The target is a DUF2203 domain-containing protein from Chloroflexota, or possibly one domain of it. Its binding site combines hydrophobic and polar side chains from helices with a short strand and neighbouring loops.

Target sequence: MQARYYTVEEANALLPSLRSVVKELLEARQRIVDAQPELWPTLEKAVGNGGSRKAGAVLADFEKIQRAVKAIEGLGLQLKDINTGLIDFLSERDGREVYLCWRFDEPRVAHWHDLDAGFAGRQPL

Starting nanobody: QLQLVESGGGLVQAGGSMRLSCAASRNFNFMIMGWHRQAPGKQRELVAKILFDKTYYADSVKGRFTISRDNTKNTVYLQMNSLKVEDTAVYYCAAFDFRDFEEYWGQGTQVTVSS

The two are predicted to dock like this:
């Protein structure tokens, strides 16, 4: 897959649709967190052992997350932290690759970091 | 396709502490990560699992063991405190990827607690 680069303007233009996808993801995540951990697919149990209605509902929420992740990846983006909805956009700054960095609770894309610096190293645009 | 490599095992005195690490060959943001152990002659048992910063612990290790993850290093940790002889086992890192519903297992690392 070819790398997809975003300018700051392109990234911010994407936010309305991206927010919708990430919101659904975070809501599904919250329902999974609120469920009893015994209902999660377990490494001790083979696939198909979740035959209860509550286990089926939890599985459906995992499937919603799966679909949301595929949508985000289909835009060429990286979901870096599913807990906060942290998204990195591949971009270019001064002739080199960087990430534009956006977290769901932020009103716009307003930070960047070097490819190896991560969220902790992000700087204002 | 996902490789899990455990490290940090070895010999430790009862009452001591040890931290196991599990390095993943790619990120595991979409996986239930867990630690299992198998003592000689016993069935493999779940020790701890983590998803979305929510953790679960077997009763036998609650209050003594802590599972954590560092997404920037693609690494899961098991901090084991107040170790007992009955904690002696091969410890396995494991993952369930809910994007394709596949399970992955490491090769295991030996932990031996001496009295």

Residues are numbered sequentially along each chain, without an antibody scheme. Initially, the binder's CDR1 meets the target strand around Lys80, CDR2 covers target Val33 and Trp40, and CDR3 reaches the target helix bearing Phe62. Every structure and binding outcome here comes from computation rather than experiment.

## Mutant 1: E103Y

Q: How does E103Y, in CDR3, rate as a change to binding?

A: Beneficial, most likely, by prediction. Binder Glu103 rests against target Leu43, whereas the tyrosine finds no lasting partner. The pose shifts, with binder Asn29 gaining a hydrogen bond to the target's Leu79 backbone and binder Tyr56 meeting target Trp40, so the benefit may be indirect. This mutant becomes the current lead.

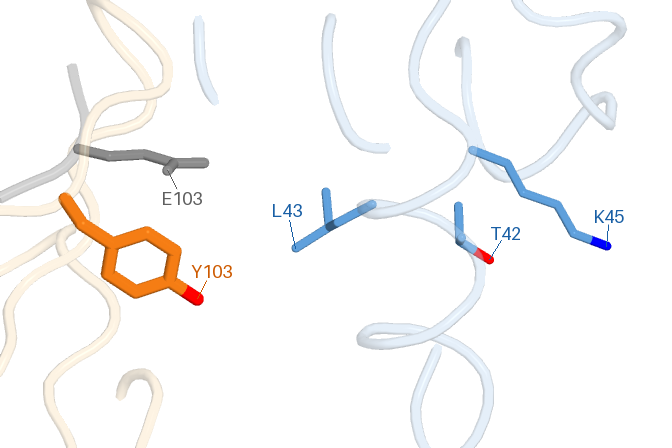
E103Y, with the old side chain gray, the new one orange, and target Thr42, Leu43 and Lys45 blue. Each close-up shows one of several predicted models, with close polar atoms joined by dashes; the discussion ignores those that don't recur across predictions.

## Mutant 2: L51D

Q: Is complex formation favoured or disfavoured by L51D in CDR2?

A: Strongly disfavoured, as modelled. Binder Leu51 lies against target Trp40 and Phe62, and with aspartate the binder cannot be placed reliably. Burying a charge between aromatic rings is probably too costly. Leucine stays.

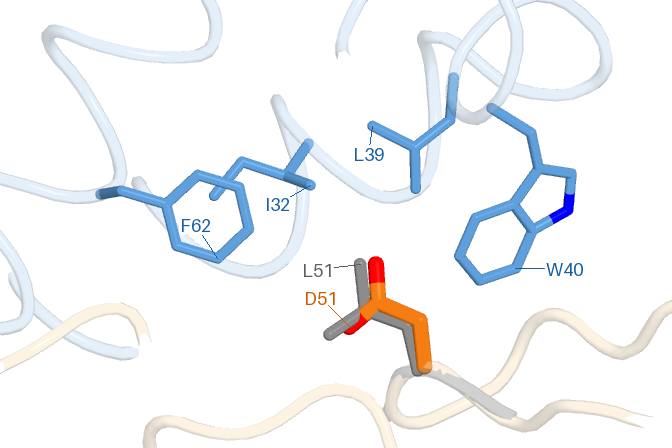
L51D laid onto the earlier pose, with target Ile32, Leu39, Trp40 and Phe62.

## Mutant 3: I32L

Q: Could you tell me whether I32L, in CDR1, improves affinity?

A: Yes, predicted affinity improves. The binder's isoleucine touches target Leu43, while leucine touches target Trp40. Binder Leu51 picks up target Leu43, and binder Phe52 gains target Ile65, although Asn29 loses its bond to target Leu79. Moving the side chain's branch may help its neighbours settle. The substitution is kept.

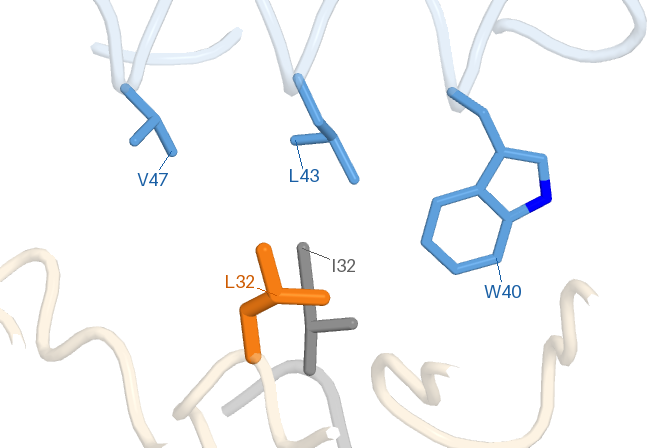
I32L beside target Trp40, Leu43 and Val47.

## Mutant 4: F98T

Q: Does F98T, in CDR3, hurt or help binding?

A: It is predicted to hurt. Binder Phe98 spans target Leu43, Val47, Leu59 and Phe62, but threonine reaches only Phe62. The small polar side chain seems unable to cover this hydrophobic patch, and the current lead stands.

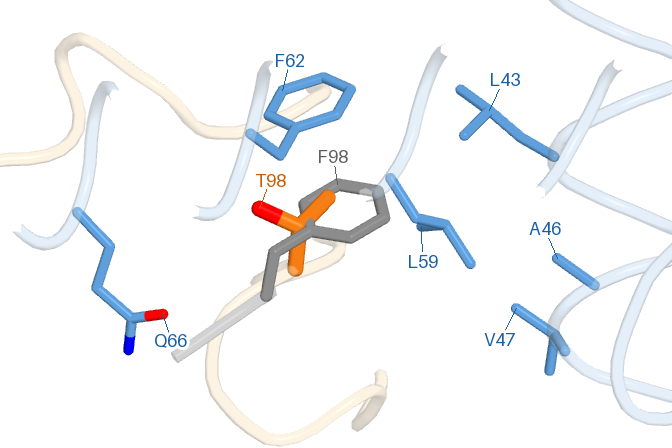
F98T among target Leu43, Val47, Leu59 and Phe62.

## Mutant 5: F52N

Q: How would you rate F52N, in CDR2, for binding?

A: Very harmful, the prediction suggests. Binder Phe52 nestles among target Arg29, Ile32, Val33, Phe62, Ile65 and Ile82. With asparagine, no dependable binding arrangement emerges, suggesting that the ring is a hydrophobic anchor a small amide cannot replace. Phenylalanine stays.

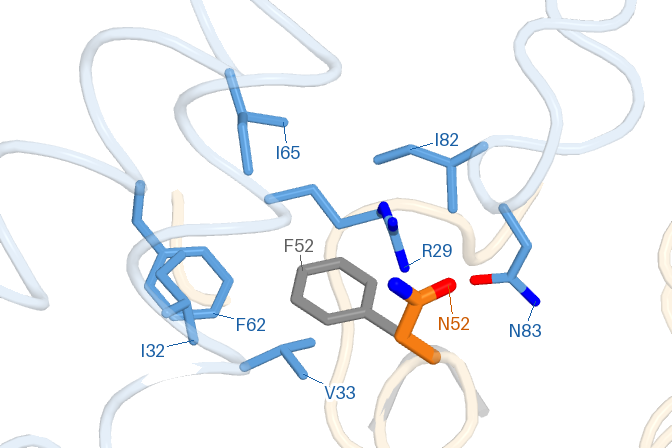
F52N laid onto the earlier pose, with target Arg29, Ile32, Val33, Phe62, Ile65 and Ile82.

## Mutant 6: K54Q

Q: Does K54Q, in CDR2, favour or disfavour the complex?

A: It favours the modelled complex. Glutamine preserves the binder lysine's contacts with target Val33 and Leu39 and adds a hydrogen bond to target Gln36. A neutral amide plausibly suits this partly hydrophobic spot, though binder Phe30 and Phe52 also change contacts. K54Q joins the current lead.

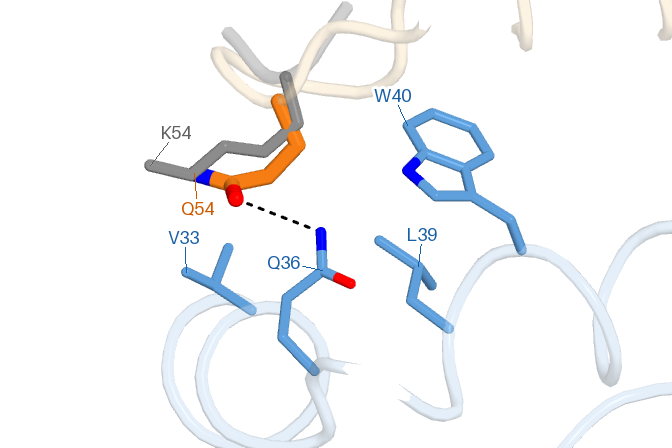
K54Q with target Val33, Gln36, Leu39 and Trp40.

## Mutant 7: N27V

Q: Would you tell me whether N27V, in CDR1, improves affinity?

A: No, predicted affinity drops sharply. Binder Asn27 hydrogen-bonds to the backbone of target Leu79, which valine's side chain cannot do. Valine only grazes target Lys80, and binder Asn71 and Thr72 lose contacts with the same strand. The asparagine probably helps secure this edge, and it is retained.

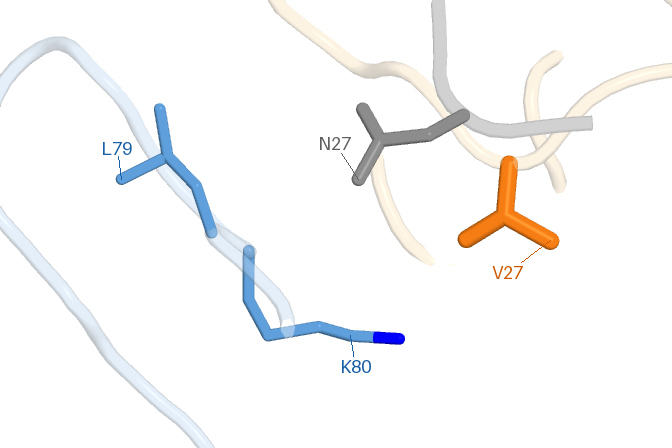
N27V near target Leu79 and Lys80.

## Mutant 8: R99S

Q: Is binding hurt or helped by R99S in CDR3?

A: Neither, as computed. Serine gives up binder Arg99's salt bridge to target Glu73 but keeps the backbone hydrogen bond to target Gln66. The salt bridge apparently adds little, perhaps because water competes for the charges. The current lead keeps arginine.

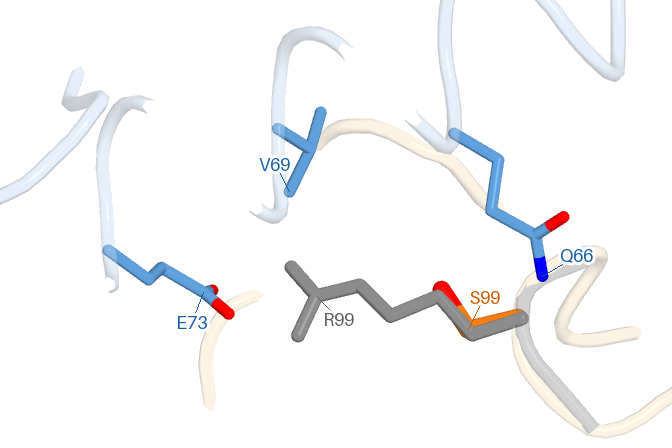
R99S with target Gln66, Val69 and Glu73.

## Mutant 9: Y56I

Q: How does Y56I, in CDR2, rate as a substitution?

A: Very harmful to predicted binding. Both side chains touch target Trp40, but a branched isoleucine may fit the indole less well than a flat ring. Despite some new contacts, binder Gln54 loses target Leu39, and binder Phe30 loses target Phe62 and Gln66. Tyrosine stays.

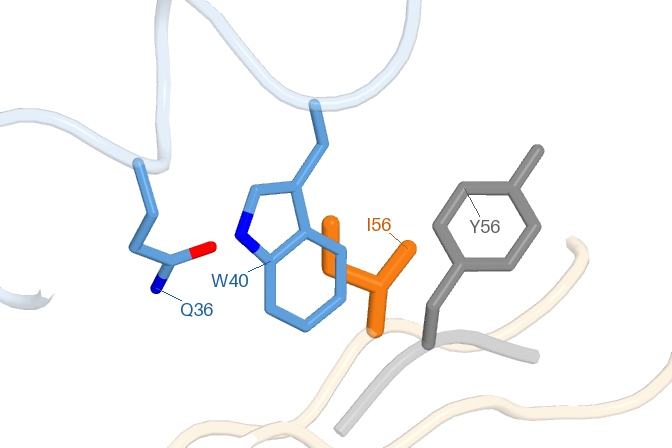
Y56I beside target Gln36 and Trp40.

## Mutant 10: T55I

Q: Is complex formation favoured or disfavoured by T55I in CDR2?

A: Strongly disfavoured in the prediction. Binder Thr55 only brushes target Trp40, and isoleucine has no stable contact, so local contacts do not explain the result. The pose moves, and binder Asn27 and Asn29 lose hydrogen bonds to the target backbone. The substitution is dropped.

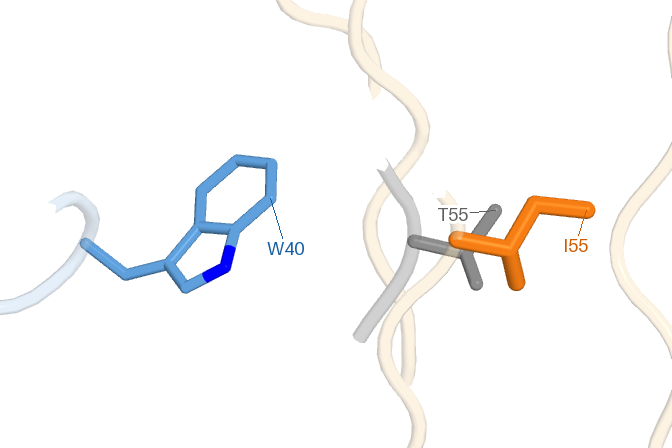
T55I near target Trp40.

## Mutant 11: F30P

Q: May I ask whether F30P, in CDR1, improves affinity?

A: Yes, computed affinity improves. Binder Phe30 leans on target Phe62, Ile65 and Gln66, whereas proline sits against Val69 and Ile82. Neighbouring binder Asn29 gains packing with target Leu79 and Lys80. Proline's rigidity may shape the loop to fit the strand. This mutant becomes the current lead.

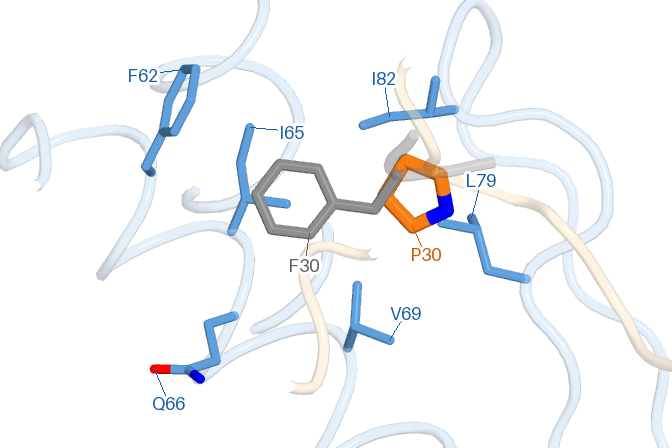
F30P with target Phe62, Ile65, Gln66, Val69 and Ile82.

## Mutant 12: N29E

Q: Would you say N29E, in CDR1, hurts or helps binding?

A: It hurts modelled binding. Binder Asn29 fits against target Leu79 and Lys80 and hydrogen-bonds to the Lys80 backbone. Glutamate touches only target Ile82, perhaps because it is longer and cannot donate that bond. Asparagine stays.

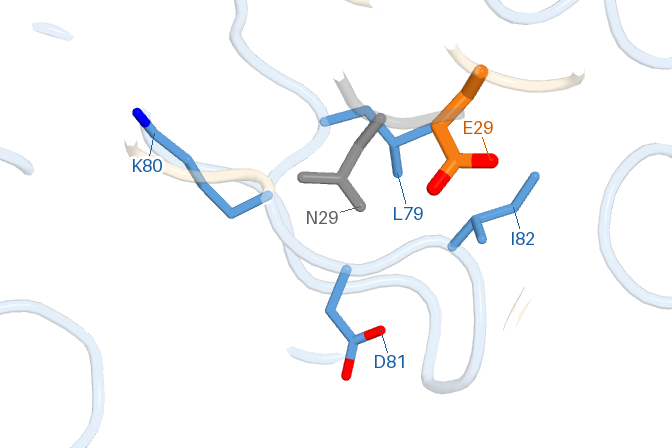
N29E alongside target Leu79, Lys80, Asp81 and Ile82.

## Mutant 13: L51Y

Q: How would you rate L51Y in CDR2?

A: Most likely neutral for predicted binding. Tyrosine keeps leucine's contact with target Trp40 and adds target Ile32, while binder Asn29, Pro30 and Lys49 lose some packing. The site seems to accept an uncharged ring, with gains and losses balancing. The current lead keeps leucine.

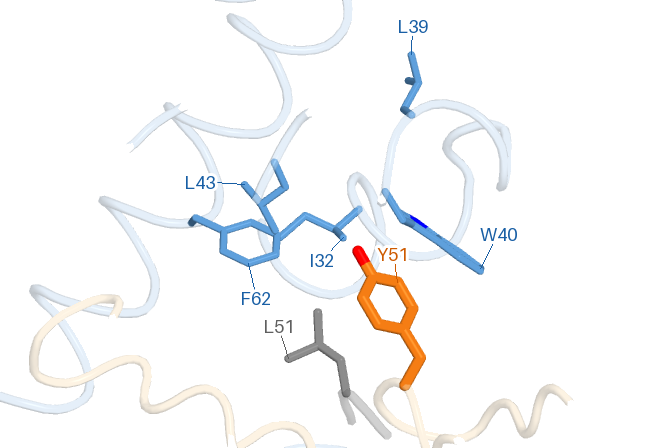
L51Y among target Ile32, Leu39, Trp40, Leu43 and Phe62.

## Mutant 14: D100I

Q: Does D100I, in CDR3, favour or disfavour the complex?

A: It strongly disfavours the computed complex. Binder Asp100 scarcely reaches target Gln66, and isoleucine holds no contact. The binder shifts, and its Asn29 loses its hold on target Leu79 and Lys80. Aspartate may support the loop's shape, but its own contacts offer no explanation. It is retained.

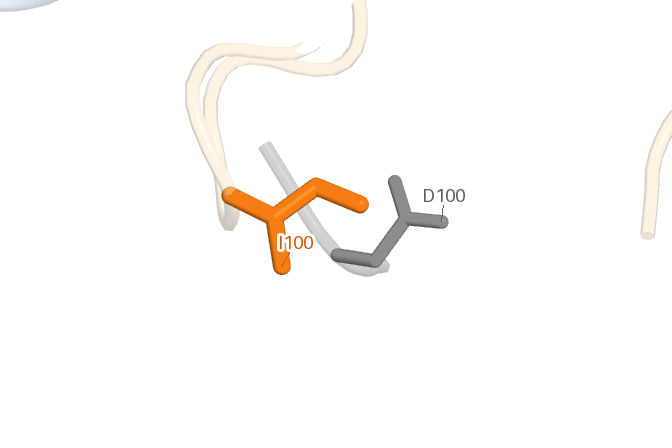
D100I with the old binder laid onto the new pose and no target residue close enough to draw.

## Mutant 15: N29F

Q: Could you say whether N29F, in CDR1, improves affinity?

A: No, expected affinity falls steeply. Like glutamate, phenylalanine trades the bond to the target's Lys80 backbone for contact with target Ile82. The pose also shifts, separating binder Pro30 from target Val69 and binder Leu51 from target Trp40. Bulk probably compounds the missing bond. The current lead stands.

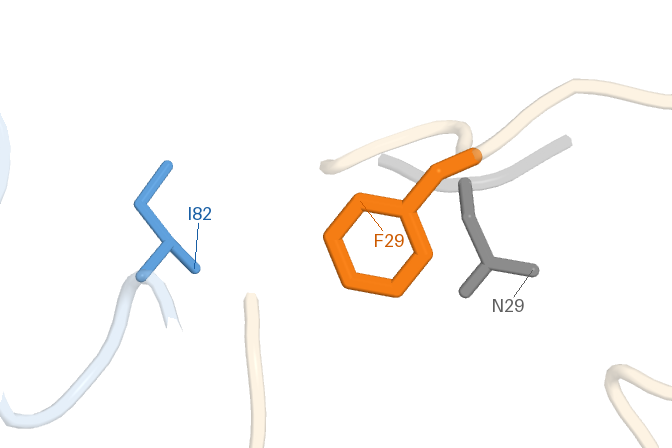
N29F near target Ile82, with the old binder laid onto the new pose.

## Mutant 16: N27Y

Q: Does N27Y, in CDR1, hurt or help binding?

A: It is predicted to hurt greatly. Tyrosine loses the asparagine's bond to the target's Leu79 backbone and merely skims Leu79 and Lys80. The binder moves, pulling its Pro30 off target Val69 and Ile82. Together with valine, this suggests that a compact hydrogen-bonding side chain matters here. Asparagine stays.

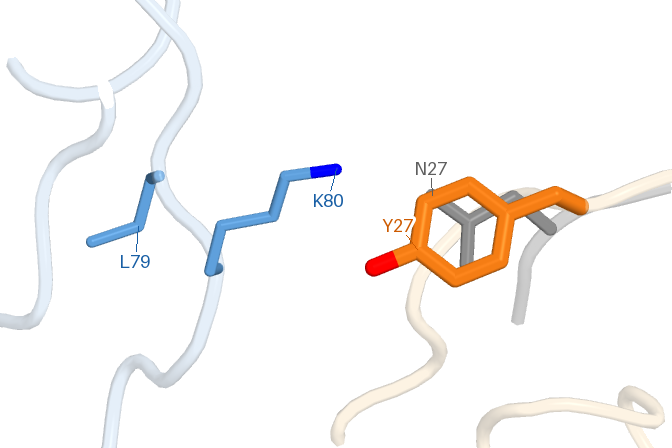
N27Y near target Leu79 and Lys80, with the old binder laid onto the new pose.

## What the predictions favour

The best design carries E103Y, I32L, K54Q and F30P, and is predicted to bind far better than the start, with a confidently modelled interface.

Final sequence: QLQLVESGGGLVQAGGSMRLSCAASRNFNPMLMGWHRQAPGKQRELVAKILFDQTYYADSVKGRFTISRDNTKNTVYLQMNSLKVEDTAVYYCAAFDFRDFEYYWGQGTQVTVSS

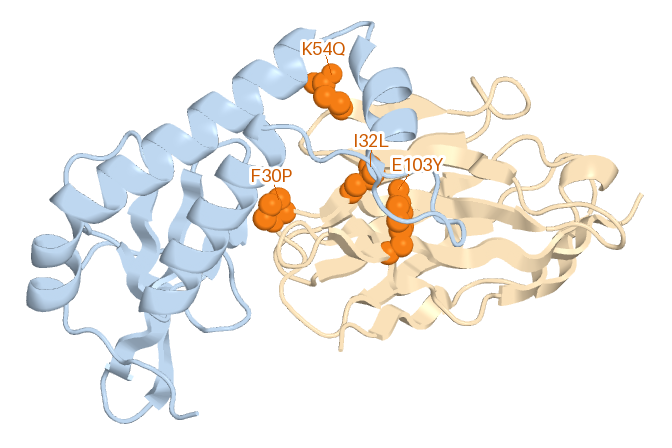
The final complex, with the target pale blue, the binder pale orange and the substituted side chains as orange spheres.

The predictions favour a hydrophobic centre: binder Phe52 among target Ile32, Val33, Ile65 and Ile82, binder Phe98 against target Phe62, and binder Tyr56, with leucine or tyrosine at 51, against target Trp40. Around it they favour neutral amides, with binder Asn27 and Asn29 bonding to the target strand's backbone and binder Gln54 to target Gln36. The binder's Pro30, Leu32 and Tyr103 appear to help the overall fit, while its position 99 accepts arginine or serine.

They disfavour aspartate at binder position 51, smaller replacements for the rings at 52, 56 and 98, and loss of either CDR1 asparagine. Isoleucine at 55 or 100 also fares badly, so a binder residue with little target contact is not necessarily free to change.